Substitutions in an antibody Fv against a DUF4298 protein

The target was a DUF4298 domain-containing protein from Pasteurellaceae, with this sequence: MLSKARLEQITKMEDILNETNDFLAEAEAFLEKWQAFLPKMETLERYYFDGDWREDYAAYEQGEIPPDLPCGVLGEDPVFNASVMQRELAVQWLKLISRILDNNK

The site was a mostly helical surface, and the Fv modelled against it started as: VH: QVELVQSGAEVKKPGESLKISCKGSGYNFTESWVGWVRQAPGKGLEWMGIILPLYNIARYSPSFQGQVTISADKSISTAYLQWSSLKASDTAMYYCARIRGHFGSLFPGYWGQGTLVTVSS VL: DIALTQPASVSGSPGQSITISCTGTSSDIVDMDYVSWYQQHPGKAPKLMIYEASKRASGVSNRFSGSKSGNTASLTISGLQAEDEADYYCSSSSATLLTIVFGGGTKLTVL

In silico complex, binder last:
């Protein structure tokens, strides 16, 4: 018969395992969502850096956009800010991945 | 109409902490980068670091990494520059600026009036 | 790392044109297409004069113009006036590194 202290520790580890399984399921789902989203981000970045954004911005400044059309994308900063945020998140993921894959940790 | 108003001049002693502020108005503070620039007496402009309040992203010049903390409070449209332990060499004018992220470049567009920080025993 | 070199001083007479240079140490690190220029009078905050190498900021006189050639950007002030006497700084950036660099500054004296 195991001691009460040993049985309590087993219960605690079982609870942690259940939390771990739930967390990993969520992490896997989010990884798939991000992978699927990349083409949309690439499309937005091409529009801004290499596409027609500059011409559309000039039209916006001249009042050539219908006032009821949502055009927050033609704001000076929003697309640039989103591009920077994705890069920052990628750096944070690389740091996390490195920590997870460290055999000493 | 764009305006950045900084907190008043400070006289401090070495080892004291300090937090100075920069309040932006007349534009979308949350979605605009705020930068901090130091100018020692009689010297040129030195880049310190930048923050985007929307995502709370901060980056520092290597010379200032670990020396200061840059932060923002979106709810009151205010950015901060903070020292945990001032040195006499921190004596300078400190400017905040609205940074434009345009076509992959970053540049200070509108500047605050400056905050003079004097650190002496 | 990134350095922008400006002359320490430049002078001219009222009505003349003067040019202030700003030279980068490497075009791969500093994009001279995105140089900005700032005017600073004594005791005042810097004021944006030129951005994206050649675009004047709102409210800036057309006497101020910017250009670039290779690794060198230039600020030209035509019809020089006494109030143009100030310190002038160039700046460039790396959007990838989220970093900004200032030149050492040029003192303009109007004789």
């Amino acid at each position: 018969m195991l001691s009460k202290a040993r049985l309590e520790q087993i219960t605690k580890m079982e609870d942690i395992l259940n939390e771990t399984n739930d967390f990993l399921a969520e992490a896997e789902a989010f990884l798939e969502k991000w992978q699927a989203f990349l083409p949309k981000m690439e499309t937005l970045e091409r529009y801004y850096f290499d596409g027609d954004w500059r011409e559309d911005y000039a039209a916006y400044e001249q009042g050539e956009i219908p006032p009821d059309l949502p055009c927050g994308v033609l704001g000076e900063d929003p697309v640039f800010n989103a591009s920077v945020m994705q890069r920052e998140l990628a750096v944070q993921w690389l740091k996390l991945i490195s920590r997870i894959l460290d055999n000493n940790k | 109409q764009v305006e950045l108003v900084q907190s008043g001049a400070e006289v401090k002693k070495p080892g004291e902490s300090l937090k100075i502020s920069c309040k932006g108005s007349g534009y979308n503070f949350t979605e605009s980068w705020v930068g901090w620039v130091r100018q020692a007496p009689g010297k040129g402009l030195e880049w310190m670091g930048i923050i985007l309040p929307l995502y709370n992203i901060a980056r520092y010049s290597p010379s200032f990494q670990g020396q200061v903390t840059i932060s923002a409070d979106k709810s009151i449209s205010t950015a901060y520059l903070q020292w945990s332990s001032l040195k006499a060499s921190d004596t300078a004018m400190y400017y905040c600026a609205r940074i434009r992220g345009h076509f992959g470049s970053l540049f200070p567009g509108y500047w605050g009036q400056g905050t003079l920080v004097t650190v002496s025993s | 790392d990134i350095a922008l070199t400006q002359p320490a001083s430049v002078s001219g007479s009222p009505g003349q044109s003067i040019t202030i240079s700003c030279t980068g140490t490497s075009s791969d690190i500093v994009d001279m297409d995105y140089v900005s220029w700032y005017q600073q009078h004594p005791g005042k905050a810097p004021k944006l004069m030129i951005y994206e190498a050649s675009k004047r900021a709102s409210g800036v006189s057309n006497r101020f113009s910017g250009s670039k050639s290779g690794n060198t950007a230039s600020l030209t002030i035509s019809g020089l006036q006494a109030e143009d006497e100030a310190d002038y700084y160039c700046s460039s950036s790396s959007a990838t590194l989220l970093t900004i660099v200032f030149g050492g500054g040029t003192k303009l004296t109007v004789l």

Numbering ran sequentially along each chain, without an antibody scheme, and binder residues were marked VH or VL. On the target, the site combined aromatic residues (Tyr48, Phe49, Trp53, Tyr57), a nonpolar patch (Phe80, Val84, Met85) around Asn81, and charged residues (Arg54, Glu76, Asp77, Arg87, Glu88). Only Glu76 lay in a loop. All structures and outcomes were computed, so statements about binding reflect predicted interface quality and were never tested experimentally.

The first trial, VH E31D in CDR-H1, left predicted binding essentially unchanged. Both residues hydrogen-bonded to target Asn81 through the backbone, which probably made side-chain length unimportant. The starting design remained the template, the best design so far and the basis for the next trial.

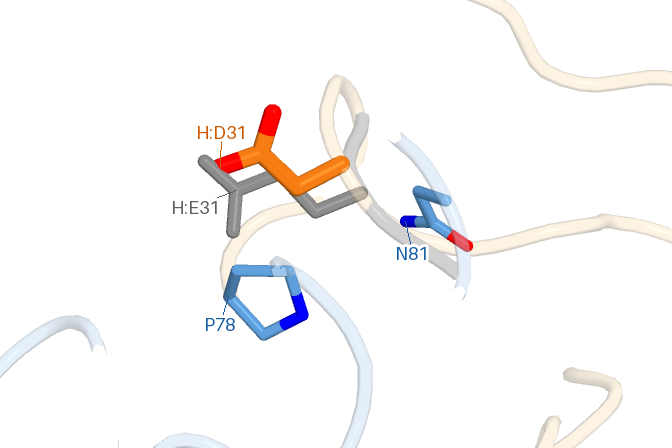
VH E31D near target Pro78 and Asn81, with the old side chain in gray, the new one in orange and target residues in blue. Only one of the repeated predictions is pictured each time, with dashes for its possible hydrogen bonds; the description keeps to bonds found in a majority of the models.

Trial 2, VH I57R in CDR-H2, gave a poorer predicted binder. The isoleucine had rested against target Met85 and Glu88, whereas the variant could not be placed reliably. Arginine might in principle pair with Glu88, but the result suggested that compact nonpolar packing mattered more.

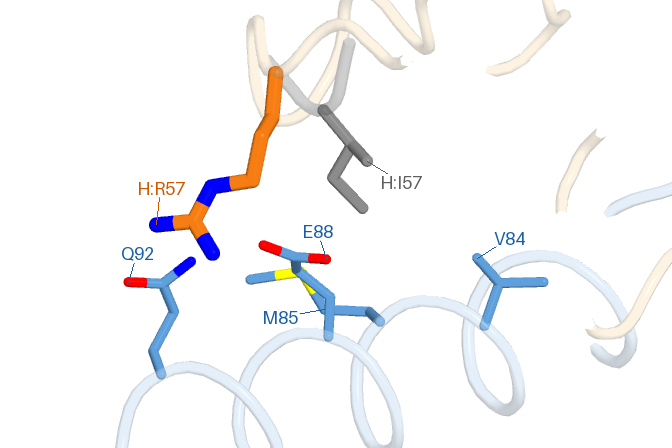
VH I57R laid onto the earlier design's pose, with target Val84, Met85, Glu88 and Gln92.

Trial 3 combined VH Y55Q in CDR-H2 with VH R100Y in CDR-H3 and scored below the template. VH Tyr55 had packed against target Met85, and VH Arg100 had formed a salt bridge with target Glu76. Tyrosine could not supply that charge, but with paired substitutions and no dependable model of the complex, neither could be blamed alone.

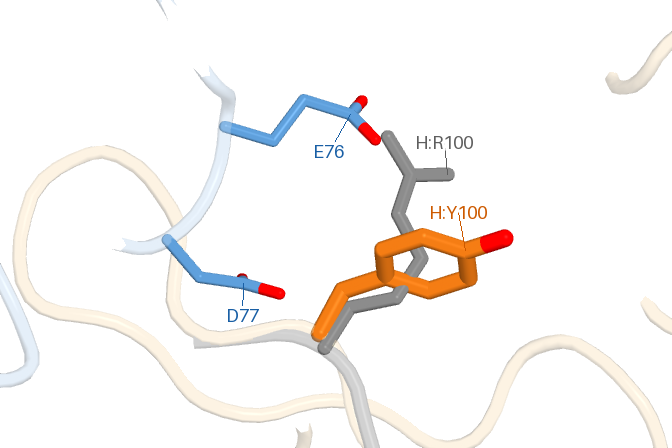
VH R100Y with target Glu76 and Asp77.

In trial 4, VH F103D in CDR-H3 was predicted to weaken binding. The phenylalanine had lain against target Arg54 while its backbone hydrogen-bonded to target Tyr48. The variant's placement was uncertain. A nearby arginine was apparently not enough to make an acid welcome, perhaps because a carboxylate is costly to remove from water.

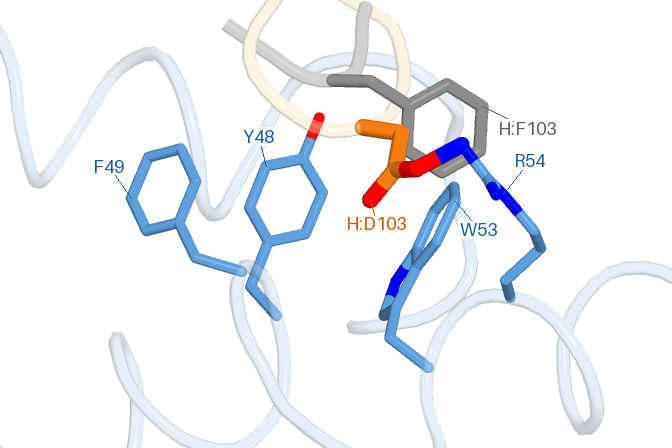
VH F103D with target Tyr48, Phe49, Trp53 and Arg54.

Trial 5, VL A95W in CDR-L3, scored about level with the template and was not kept. Alanine had touched target Phe80, and tryptophan also reached Phe49 and Val84. There was room for a large ring, but the wider contact brought no predicted benefit.

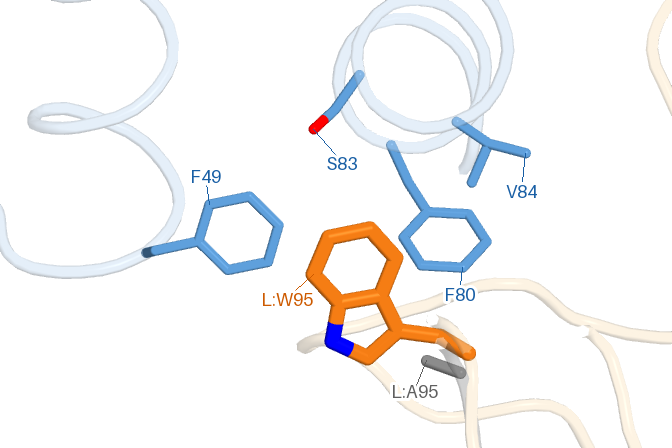
VL A95W with target Phe49, Phe80, Ser83 and Val84.

Trial 6, VH F103G, gave a far better predicted binder, which became the template. The ring's packing on target Arg54 gave way to a backbone hydrogen bond with that residue, and the bond to Tyr48 remained. VH His102 also gained a backbone hydrogen bond to Arg54, while VH Ile57 picked up target Val84 and VL Leu98 picked up target Phe80. Glycine, being flexible and lacking a side chain, probably let the loop settle closer in a way that neither phenylalanine nor aspartate allowed.

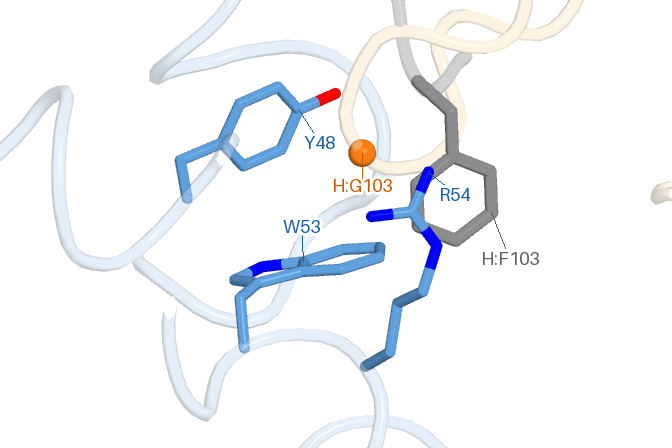
VH F103G with target Tyr48, Trp53 and Arg54.

Trial 7 paired VH L52I in CDR-H2 with VH G103K, and predicted binding was greatly reduced. VH Leu52 had packed against target Asn81, and the VH Gly103 backbone had bonded to target Tyr48 and Arg54. No trustworthy pose emerged for the variant. Lysine may have crowded the loop away from the target, although the altered branching at VH position 52 could also have contributed.

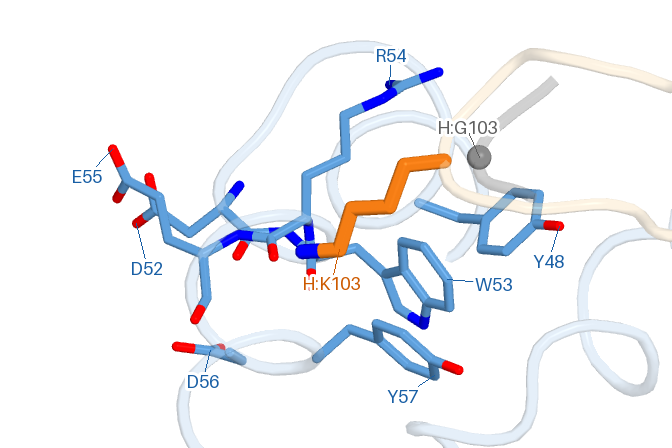
VH G103K laid onto the earlier design's pose, with target Tyr48 and the stretch from Asp52 to Tyr57.

The predicted effect of VL A95S in trial 8 was neutral. Serine met target Phe80 just as alanine had, so a small polar group seemed tolerable here. The template kept alanine.

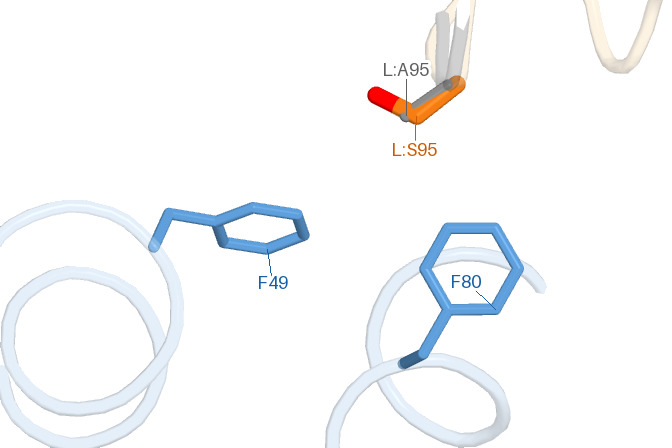
VL A95S with target Phe49 and Phe80.

Trial 9, VH I57L, scored below the template. Isoleucine had spanned target Val84, Met85 and Glu88, but leucine retained only Glu88. Since the two are isomers, shape was the likely cause, with a branch close to the backbone better placed to meet the nonpolar patch.

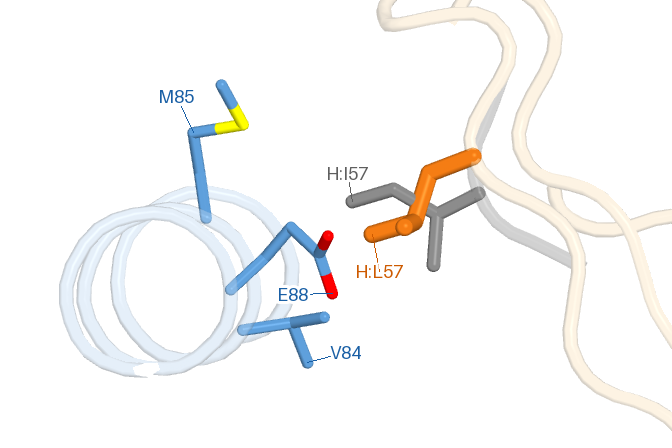
VH I57L with target Val84, Met85 and Glu88.

In trial 10, VH G101V in CDR-H3 and VL Y34H in CDR-L1 together improved predicted binding, and both entered the template. VH Val101 kept the glycine's backbone hydrogen bond to target Tyr48, lost the one to Asp77 and added packing against Phe80. VL Tyr34 had hydrogen-bonded to and packed against target Arg54, which the histidine only grazed. Covering Phe80 was a plausible source of the gain, but neither substitution was tried alone.

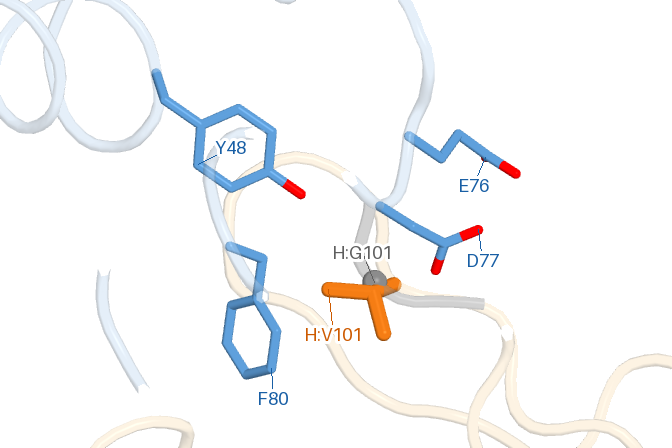
VH G101V with target Tyr48, Glu76, Asp77 and Phe80.

Trial 11 combined VH Y55I with VH R100Y, and the predicted effect was negative. VH Tyr55 by then contacted target Asn81 and Met85, of which isoleucine kept only Met85. The salt bridge from VH Arg100 to target Glu76 was replaced by a glancing tyrosine contact, and VH Ile57 lost target Val84. R100Y was shared with trial 3, which made the missing charge a suspect without isolating it.

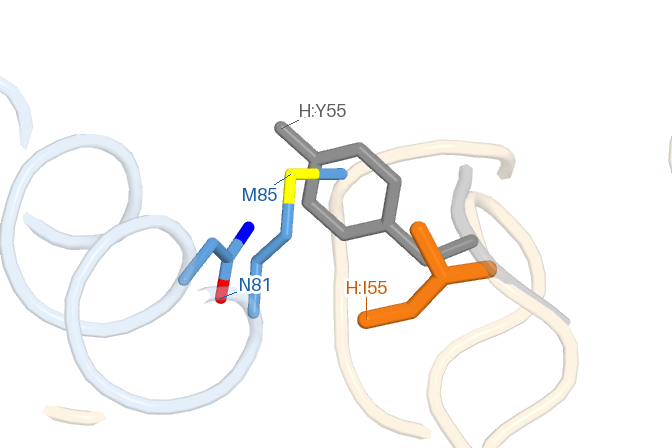
VH Y55I with target Asn81 and Met85.

Trial 12, VL A95S with VL L97D in CDR-L3, left predicted binding about the same, and neither was retained. The serine again sat against target Phe80. Neither leucine nor aspartate at VL position 97 held a lasting contact with the target, which probably explained why the added charge mattered little.

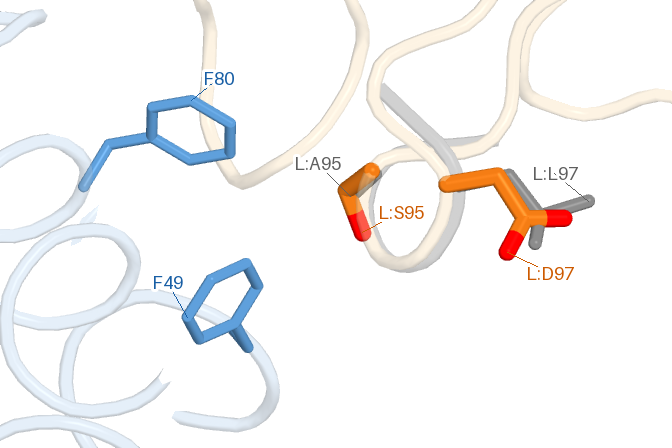
VL A95S and VL L97D with target Phe49 and Phe80.

In trial 13, VH Y55N scored on a par with the template, which stayed as it was. Tyrosine's packing against target Asn81 and Met85 shrank to a faint contact with Met85. The ring thus appeared dispensable, adding indirect support to the idea that R100Y had driven the losses in trials 3 and 11.

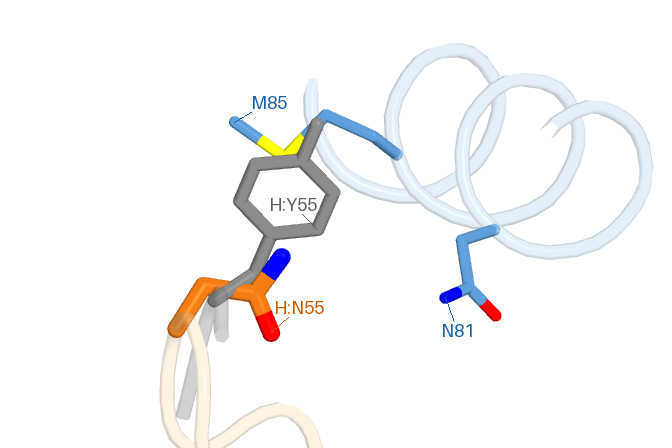
VH Y55N with target Asn81 and Met85.

Trial 14, VH V101Q, produced a poorer predicted binder. Glutamine preserved the backbone bond to target Tyr48 and the packing against Phe80, and it even reached Asp77, so the contacts alone did not explain the drop. A flexible, polar amide may have suited the surface beside Phe80 less well than compact valine.

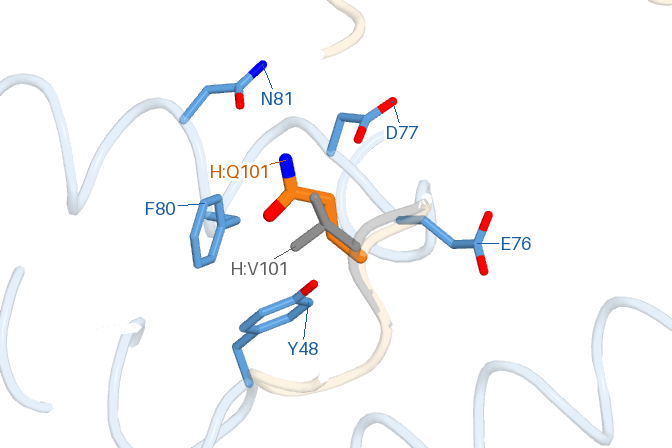
VH V101Q with target Tyr48, Glu76, Asp77, Phe80 and Asn81.

VH L106Y in CDR-H3, the substitution in trial 15, was predicted to weaken binding. Both side chains packed against target Phe80, and in the variant VH Arg100 gained packing against target Glu76. However, VH Val101 lost its backbone bond to target Tyr48, and VL Ala95 lost Phe80. The larger ring probably displaced its neighbours.

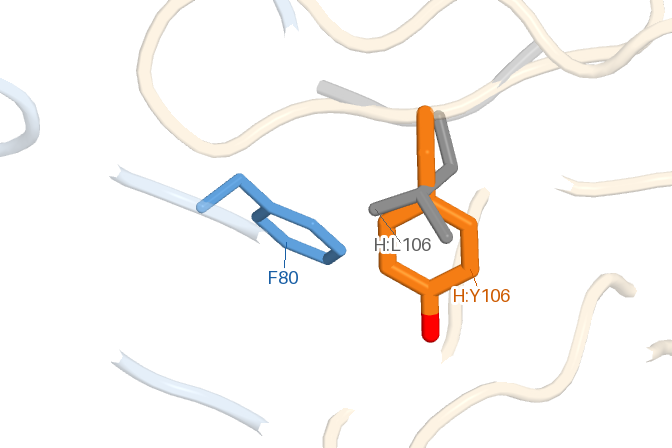
VH L106Y with target Phe80.

Trial 16, VH H102F in CDR-H3, had no clear predicted effect and was not carried forward. Phenylalanine kept the packing against target Trp53 and Tyr57 and the backbone bond to Arg54, but exchanged histidine's hydrogen bond to Glu76 for packing. VL His34 gained a hydrogen bond and packing with target Arg54, and VL Lys55 no longer sat close to that like charge. These changes may have offset one another, or the ring and backbone may have been what mattered.

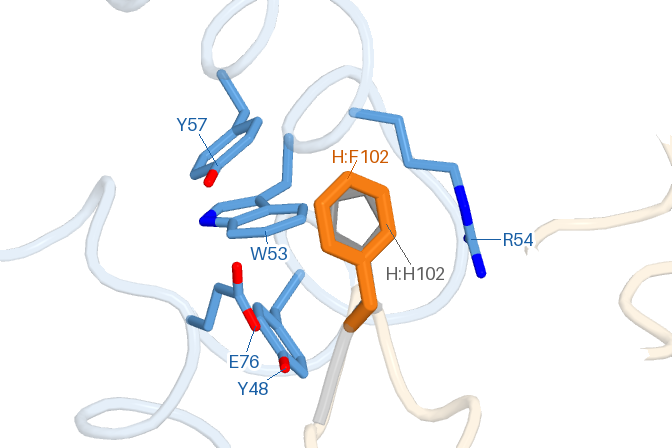
VH H102F with target Tyr48, Trp53, Arg54, Tyr57 and Glu76.

With VL T96D in CDR-L3, in trial 17, predicted binding was effectively unchanged. Threonine and aspartate each only brushed target Arg87, and no salt bridge formed despite the opposite charges. The template kept threonine.

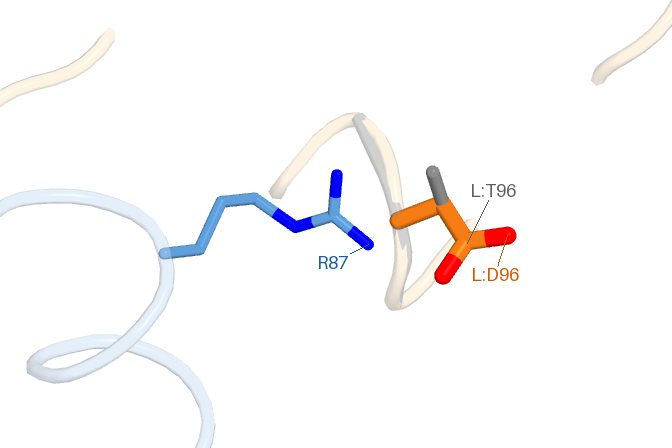
VL T96D with target Arg87.

The best design overall came from trial 10 and carried VH G101V, VH F103G and VL Y34H. It was a far better predicted binder than the start, with moderate confidence in its modelled interface. Its sequence was: VH: QVELVQSGAEVKKPGESLKISCKGSGYNFTESWVGWVRQAPGKGLEWMGIILPLYNIARYSPSFQGQVTISADKSISTAYLQWSSLKASDTAMYYCARIRVHGGSLFPGYWGQGTLVTVSS VL: DIALTQPASVSGSPGQSITISCTGTSSDIVDMDHVSWYQQHPGKAPKLMIYEASKRASGVSNRFSGSKSGNTASLTISGLQAEDEADYYCSSSSATLLTIVFGGGTKLTVL

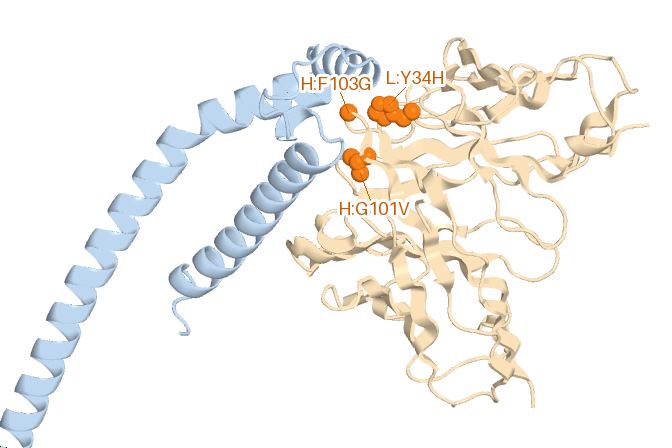
The whole final complex, with the target in pale blue, the binder in pale orange and side chains that differ from the start as orange spheres.

Taken together, the predictions favored a CDR-H3 whose backbone could hydrogen-bond to target Tyr48 and Arg54, with glycine at VH position 103 as the clearest preference. Beside it, either histidine or phenylalanine at VH position 102 supplied a ring against target Trp53 and Tyr57. Target Phe80 was best served by modest aliphatic side chains, VH Val101 (introduced with VL His34) and VH Leu106, while target Val84 and Met85 suited the branching of VH Ile57. The predictions also leaned toward keeping VH Arg100 opposite target Glu76, though it was only changed in pairs. VH Trp33 and VL Leu98 on the nonpolar patch were never varied, nor were the salt bridges from VH Arg59, VH Arg98 and VL Glu52 to target Glu88, Asp77 and Arg54, respectively.

The predictions argued against bulk or charge at VH position 103, glutamine at VH 101, tyrosine at VH 106, and leucine or arginine at VH 57. VH position 31 and VL positions 95 to 97 tolerated the substitutions tried, as VH position 55 did asparagine. A close fit of the backbone and well-shaped nonpolar side chains appeared to count for more in predicted binding than simply touching more of the target.